Biochemist: The target is a response regulator from Haematobacter, possibly just one domain of it: MSSAISGKMLSGKNILIVEDEAILALDLTFAMEDMGASVIGPCHRLRRALEMLGKGQIDGAILDVDLAGEAVFPLADDLVLRHIPIVFHTGRHNSGELTRRYKGSAVCAKPTQPESVALTLAALIDNEVEIPPGFSGH

The starting nanobody, numbered sequentially along its chain, is: QVQLVESGGGLVQPGRSLRLSCAASGYDSSILFWAWYRQAPGKQRELVASIFRSGRTDYADSVKGRFTISRDNGKNTVYLQMNSLKPEDTAVYYCNVPNPPYWGQGTQVTVSS

In silico complex, binder last:
């Protein structure tokens, strides 16, 4: 049962989900759509996710870090180069490693409720906007 | 160690106001997102209001126009101003940071004659 507040937090955003467990992928999709997002994927394999990078605007990503966590790094590296915020969703105790390698990302440990994952991503996307106040040229 | 401490709840008559506070300690960096939830007896917990570090806010339809969320980043504190309180607002109110997921212990708000 999704929260009724949140239909606007990700409105107009396109969110890539990479998750190989079908029920969890569906639950994450539901949480993002309940917040107004359009979901890209969910992608169950890295190759498919890499293909989706070329097909349109991605505003944020949720990446499962599975037992072969190195498989996610080519995708995560590319997302960082594109300035796309990442939430890593992991059952492993590797949050320090991920945040050191991918500064500005967040890690949600499994199990984290899909709504909390979505809120975490919304906060990262909101934090991407920064314009220095009072800036003037002479 | 991270802690969230709510205060400001109480028993009030319908139409009156309360202001809730939640102070955070133990965070190394700015909190990007605060939320207030509430849970009435026998009901599911519901998100009431949220605020981003940018100052962007969101509200449940049931409280829009009556409740105002605000934050003081210097004090690491979030507030919920609750005006025109109704019996339906009776609940335990929790502040929350979603990642890592920390919850306060809650503060009771009771609106009755």
């Amino acid at each position: 049962m999704s929260s009724a507040i949140s239909g606007k937090m990700l409105s107009g955003k396109n969110i890539l989900i990479v998750e190989d467990e079908a029920i969890l992928a569906l639950d994450l999709t539901f949480a993002m759509e309940d917040m107004g997002a359009s979901v890209i994927g969910p992608c169950h394999r890295l190759r498919r996710a890499l293909e989706m990078l070329g097909k349109g605007q991605i505003d944020g990503a949720i990446l499962d870090v599975d037992l072969a966590g190195e498989a996610v790094f080519p995708l995560a590296d590319d997302l960082v180069l594109r300035h796309i915020p990442i939430v890593f969703h992991t059952g492993r105790h590797n949050s320090g490693e991920l945040t050191r390698r991918y500064k500005g990302s967040a890690v949600c440990a499994k199990p984290t409720q899909p709504e909390s994952v979505a809120l975490t991503l919304a906060a990262l996307i909101d934090n991407e906007v920064e314009i220095p106040p009072g800036f003037s040229g002479h | 160690q991270v802690q969230l401490v709510e205060s400001g709840g109480g028993l009030v008559q319908p139409g009156r106001s309360l202001r809730l506070s939640c102070a955070a300690s133990g965070y190394d960096s700015s909190i990007l997102f605060w939320a207030w939830y509430r849970q009435a007896p026998g009901k599911q917990r519901e998100l009431v209001a949220s605020i981003f570090r940018s100052g962007r806010t969101d509200y449940a339809d049931s409280v829009k126009g009556r409740f105002t969320i605000s934050r003081d980043n210097g004090k690491n504190t979030v507030y919920l101003q609750m005006n025109s309180l109704k019996p339906e607002d009776t609940a335990v109110y929790y502040c929350n940071v979603p990642n890592p997921p920390y919850w306060g212990q809650g503060t009771q708000v009771t609106v009755s004659s």

Structural biologist: Every structure and outcome here is a computed prediction, and none is an experimental measurement.

Biochemist: What do F33Y and F52Y do to the nanobody?

Structural biologist: F33 in CDR1 rests against target M9, L119 and A123, and F52 in CDR2 against target A122, A123 and D126. The pair is computed to be unfavorable, so the starting design stays. The mutant cannot be placed reliably. A hydroxyl may be costly to bury on this mostly nonpolar surface, though either tyrosine could be responsible.

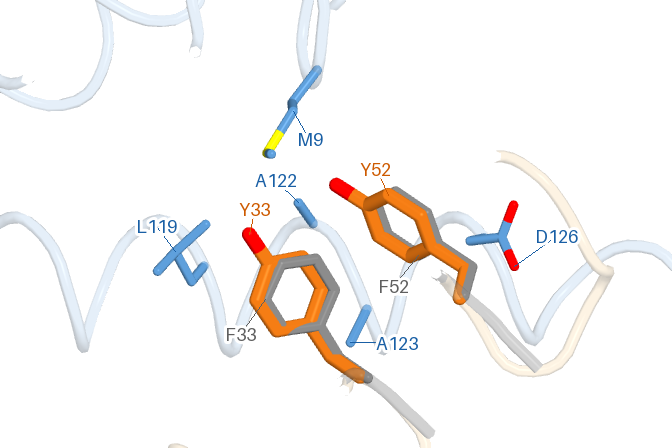
F33Y and F52Y, overlaid on the earlier pose by target M9, L119, A122, A123 and D126, with old side chains gray, new ones orange and target residues blue. Dashes in these pictures mark polar contacts in a single prediction; the discussion ignores those that don't recur across predictions.

Biochemist: What about R53K with D58N, in CDR2?

Structural biologist: R53 grazes target D126 and N127, while D58 brushes target I5, K8 and M9. The predicted effect is positive, and this becomes the best design so far. K53 remains marginal, but N58 settles against I5 and M9. A neutral amide plausibly suits those hydrophobic neighbors better than a carboxylate, although neither substitution is tested alone.

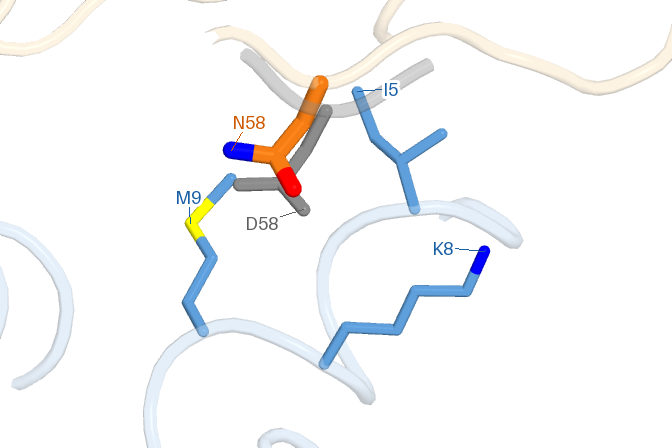
D58N beside target I5, K8 and M9.

Biochemist: And S54T with R56H, in the same loop?

Structural biologist: Both old residues engage target D126, S54 through a hydrogen bond and R56 through a salt bridge. The modelled interface deteriorates, and the pair is dropped. Both replacements hydrogen-bond to D126 and lie against it, and T54 also reaches target E130. Histidine is mostly uncharged, so the lost salt bridge may outweigh the added contact.

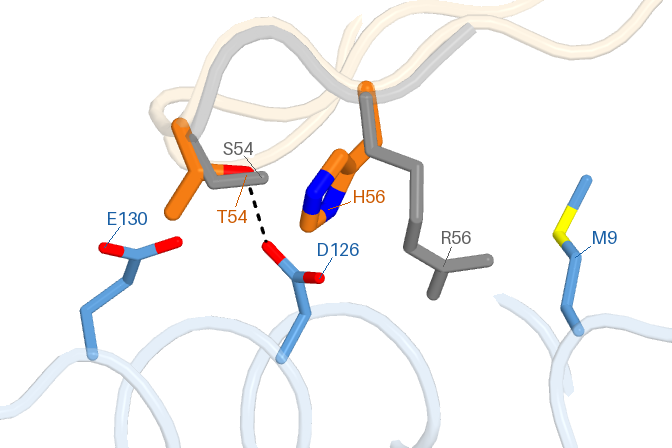
S54T and R56H with target M9, D126 and E130.

Biochemist: How does S50F fare?

Structural biologist: S50 in CDR2 only skims target M9. The substitution is computed to be unfavorable and is not kept. F50 reaches target I5, M9 and L119, but the nanobody shifts. Its L32 trades target N127 for L124, and R56 and N99 gain contacts, while F33 loses target M9 and P98 loses target L119. The added bulk seems to displace existing packing.

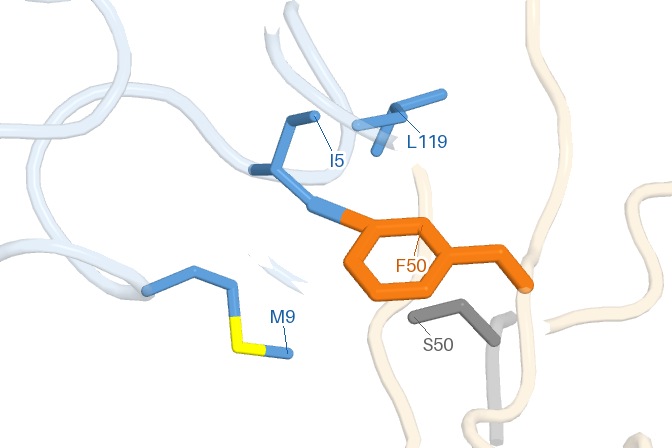
S50F among target I5, M9 and L119.

Biochemist: What happens with F33L and W34Y in CDR1?

Structural biologist: F33 lies against target M9 and L119, and W34 has no lasting contact with the target. The modelled interface improves, making this the best design so far. L33 keeps the same partners, and Y34 stays off the target. Framework Y37 now meets and hydrogen-bonds to target E115, while binder N99 leaves target C108. Smaller side chains may let the surfaces settle together, but the credit cannot be divided.

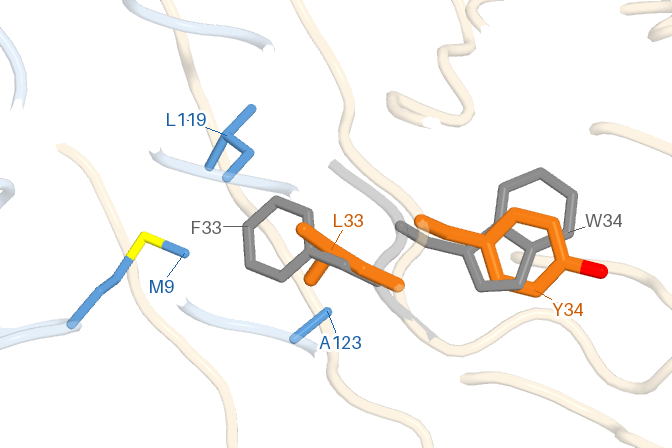
F33L and W34Y with target M9, L119 and A123.

Biochemist: Suppose Y34F is combined with P101D.

Structural biologist: Neither Y34 in CDR1 nor P101 in CDR3 touches the target consistently. The predicted effect is negative, so both stay as they were. F34 still has no partner, and D101 just brushes target S116. These contacts do not explain the result.

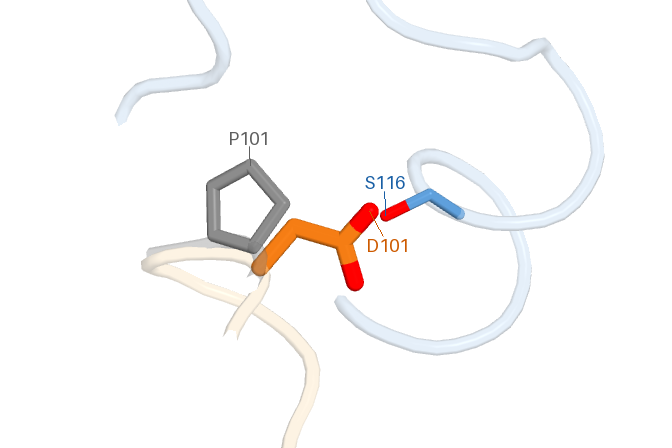
P101D near target S116.

Biochemist: What does P100L do?

Structural biologist: P100 in CDR3 makes no persistent target contact. The substitution is computed to be favorable and joins the best design so far. L100 has no partner either, but binder L32 gains target L124, framework L47 gains target L119, and binder P98 gains target S116, while Y37 lets go of target E115. Proline restricts the backbone, so replacing it may let the loop seat the nanobody better.

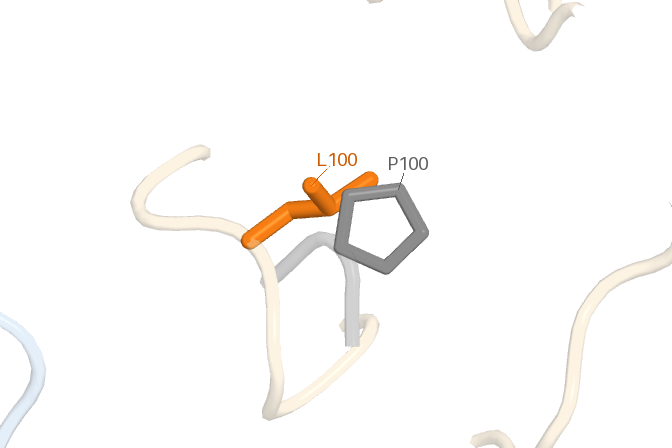
P100L, with no target residue close enough to draw.

Biochemist: How about S30A with N99D?

Structural biologist: S30 in CDR1 stays clear of the target, whereas N99 in CDR3 lies against target T120 and hydrogen-bonds to it through backbone. The modelled interface deteriorates sharply, and neither substitution is kept. No dependable binding arrangement emerges. A new charge at the interface is the likelier cause, but this pair cannot establish that.

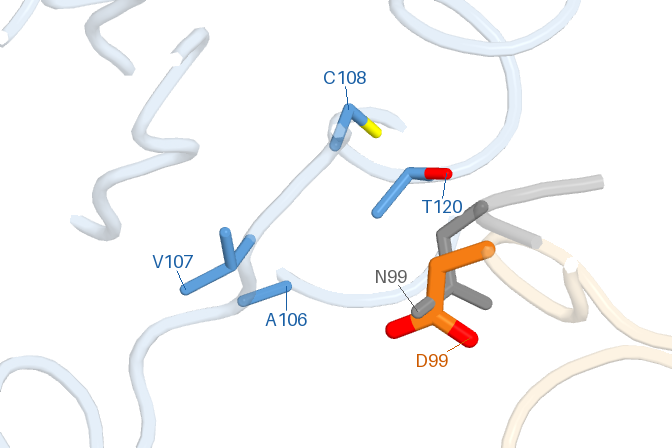
N99D with target A106, V107, C108 and T120.

Biochemist: And N99D with D28T?

Structural biologist: Binder N99 holds target T120, and D28 in CDR1 has no regular partner on the target. The predicted effect is strongly negative, so the mutant is set aside. T28 makes no steady contact, D99 loses T120 and only grazes target V107, C108 and A109, and binder P98 loses target S116. A carboxylate may resist being sheltered from water there.

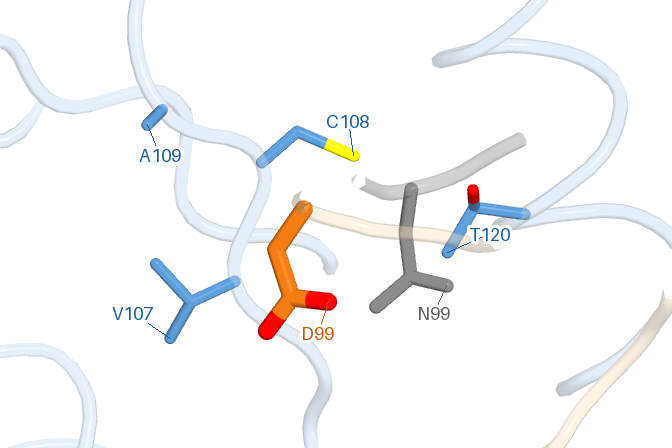
N99D beside target V107, C108, A109 and T120.

Biochemist: What if N99D comes with P101G?

Structural biologist: Binder P101 sits off the target, close in the loop to N99 and its bond with target T120. The predicted effect is neutral, and the best design so far stands. D99 keeps both the packing and the backbone hydrogen bond with T120, G101 has no partner, and binder Y37 bonds to target E115 again. Glycine's flexibility may help the loop accommodate aspartate.

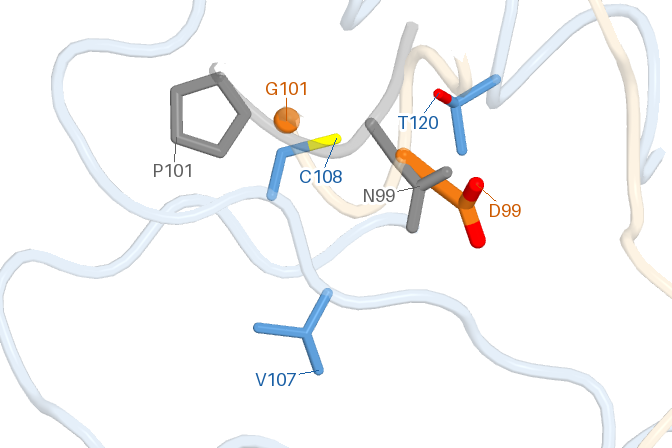
N99D and P101G with target V107, C108 and T120.

Biochemist: What comes of L32I and Y59Q?

Structural biologist: L32 in CDR1 nestles against target A123, L124 and N127, while Y59 in CDR2 skims target I5. The pair is computed to be highly unfavorable and is discarded. I32 keeps A123 and L124 but loses N127, and Q59 forms a hydrogen bond with target S6 between the backbones. Isoleucine branches closer to the backbone and may fit less well, though Q59 could contribute too.

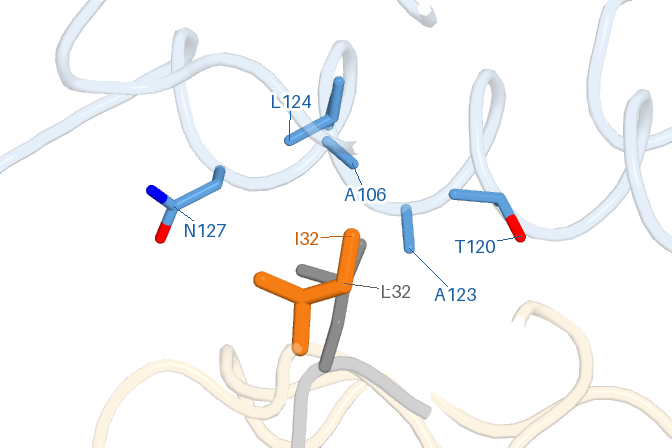
L32I near target A123, L124 and N127.

Biochemist: What does S30A do alone?

Structural biologist: Binder S30 has no stable contact with the target. The modelled interface is essentially unchanged, and serine stays. A30 makes no contact either, which suggests the hydroxyl matters little and points to N99D as the trouble in their earlier pairing.

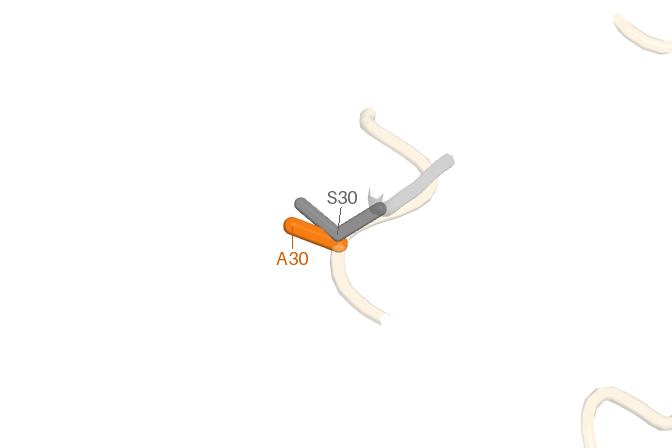
S30A, with no target residue near enough to show.

Biochemist: And L32F together with Y59F?

Structural biologist: Binder L32 meets target A123, L124 and N127, and Y59 lightly touches target I5. The predicted effect is markedly negative, so neither is adopted. The mutant has no trustworthy placement. A ring may be too bulky at position 32, but position 59 again changes alongside it.

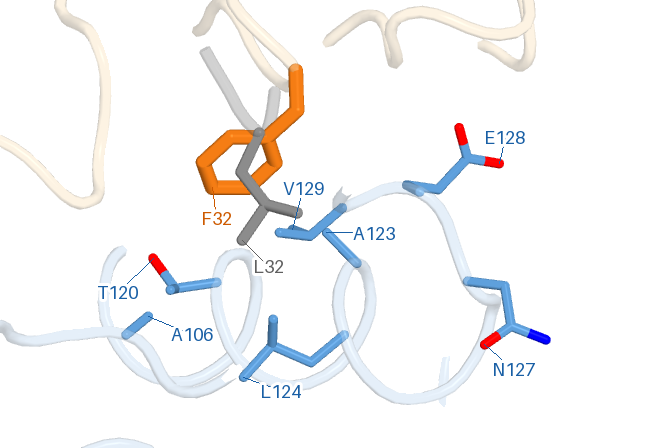
L32F with target residues including A123, L124 and N127.

Biochemist: How does N99D behave by itself?

Structural biologist: Binder N99 supplies packing and a backbone hydrogen bond at target T120. The substitution is computed to be very unfavorable, and asparagine stays. The nanobody no longer adopts a reliable pose, so N99D alone is enough to do the damage. The two residues are similar in size, which implicates the charge or the lost amide donor, a cost that P101G apparently offsets.

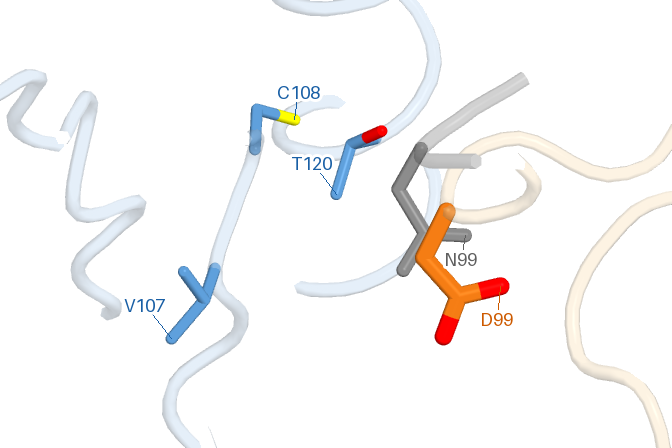
N99D next to target V107, C108 and T120.

Biochemist: What about L33F and L100P, restoring the original residues?

Structural biologist: Binder L33 now rests on target L119 and A123, and L100 remains off the target. The modelled interface deteriorates greatly, so both leucines stay. F33 touches target M9 and L119, P100 has no partner, the nanobody shifts, and its L47 loses target L119. That contact arrived with P100L, which fits an indirect role for the loop, although the larger F33 may share the blame.

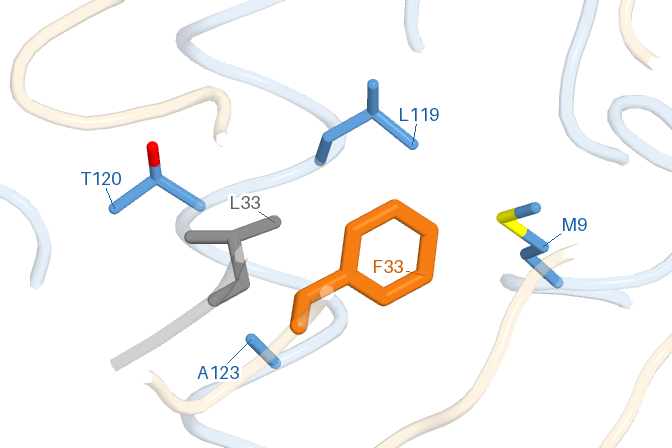
L33F among target M9, L119, T120 and A123.

Biochemist: How do L32H and S50I fare?

Structural biologist: Binder L32 spans target A123, L124 and N127, while S50 is just within reach of target M9. The predicted effect is negative, and the pair is left behind. H32 retains only L124, and I50 presses against target I5 and M9. Histidine may match leucine's site poorly, and, as with F50, added packing from position 50 comes with no overall gain.

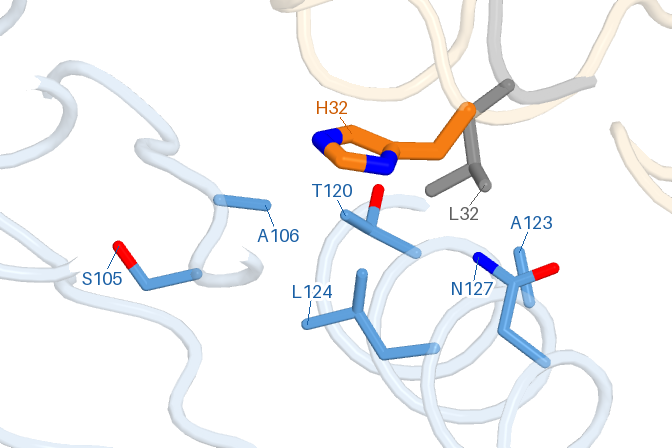
L32H with target residues including A123, L124 and N127.

Biochemist: What is the effect of F52S with N99F?

Structural biologist: Binder F52 covers target M9, A122, A123 and D126, and N99 engages target T120. The pair is computed to be strongly unfavorable and is not carried forward. Its position on the target becomes uncertain. Serine would give up a broad nonpolar contact, and phenylalanine could crowd T120; either might suffice.

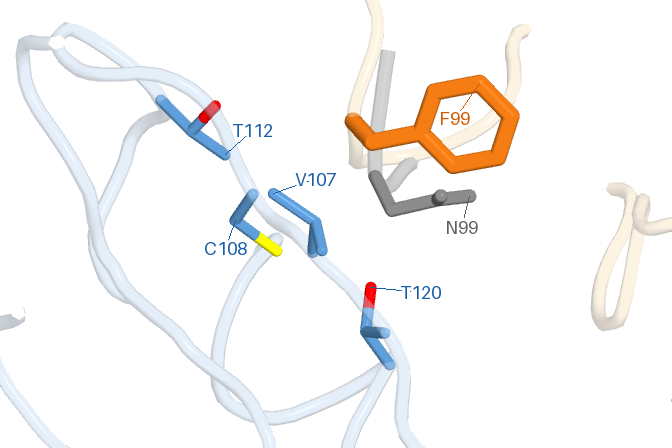
N99F overlaid on the earlier pose, by target V107, C108, T112 and T120.

Biochemist: And R56H with N58M?

Structural biologist: Binder R56 lies along target D126 in a salt bridge, and N58 touches target M9. The modelled interface deteriorates substantially, so the mutant is dropped. H56 still contacts and hydrogen-bonds to D126, M58 meets target M35 instead of M9, and binder P98 loses target L119. Both R56H mutants lose the salt bridge, a plausible shared cause, though neither isolates it.

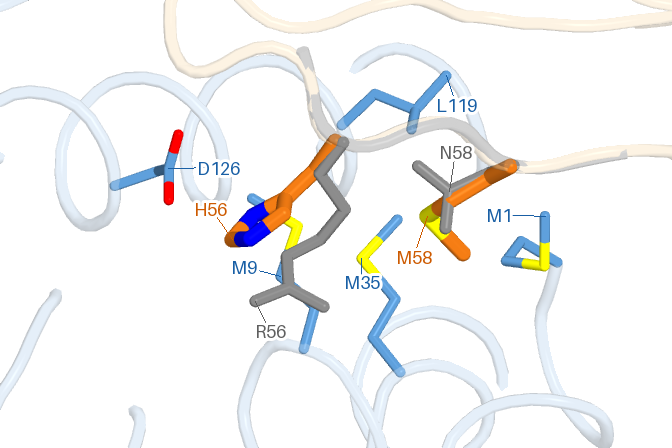
R56H and N58M with target M9, M35, L119 and D126, the old binder overlaid on the new pose.

Biochemist: Which design is best overall?

Structural biologist: The one carrying F33L, W34Y, R53K, D58N and P100L. It is predicted to be far better than the start, with a confidently modelled interface: QVQLVESGGGLVQPGRSLRLSCAASGYDSSILLYAWYRQAPGKQRELVASIFKSGRTNYADSVKGRFTISRDNGKNTVYLQMNSLKPEDTAVYYCNVPNLPYWGQGTQVTVSS

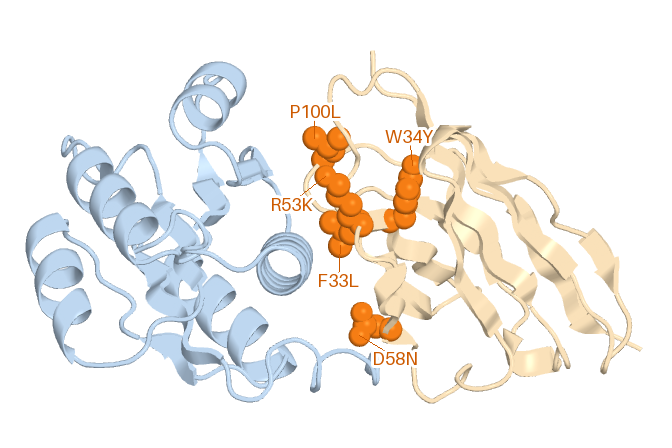
The final complex, with the target pale blue, the nanobody pale orange and side chains that differ from the start as orange spheres.

Biochemist: So what does this target want from a binder?

Structural biologist: The predictions favor well-fitted hydrophobic side chains on the target helix from L119 to N127 and on nearby I5 and M9. Binder L32, L33, L47, F52 and P98 supply them, with leucines in CDR1 and a plain aromatic ring at 52. On the polar side, they favor binder S54 and positively charged R56 facing target D126, a neutral N58 beside target M9, and N99 against target T120. Leucine is preferred to proline at binder position 100, apparently through loop shape.

They disfavor phenylalanine at binder position 50, and aspartate at 99 unless glycine at 101 accompanies it. Less certainly, since the evidence comes from paired substitutions, they argue against replacing binder L32, F52 or R56, or putting tyrosine at 33. Extra contacts appear to be worth little if they disturb the ones already holding the nanobody in place.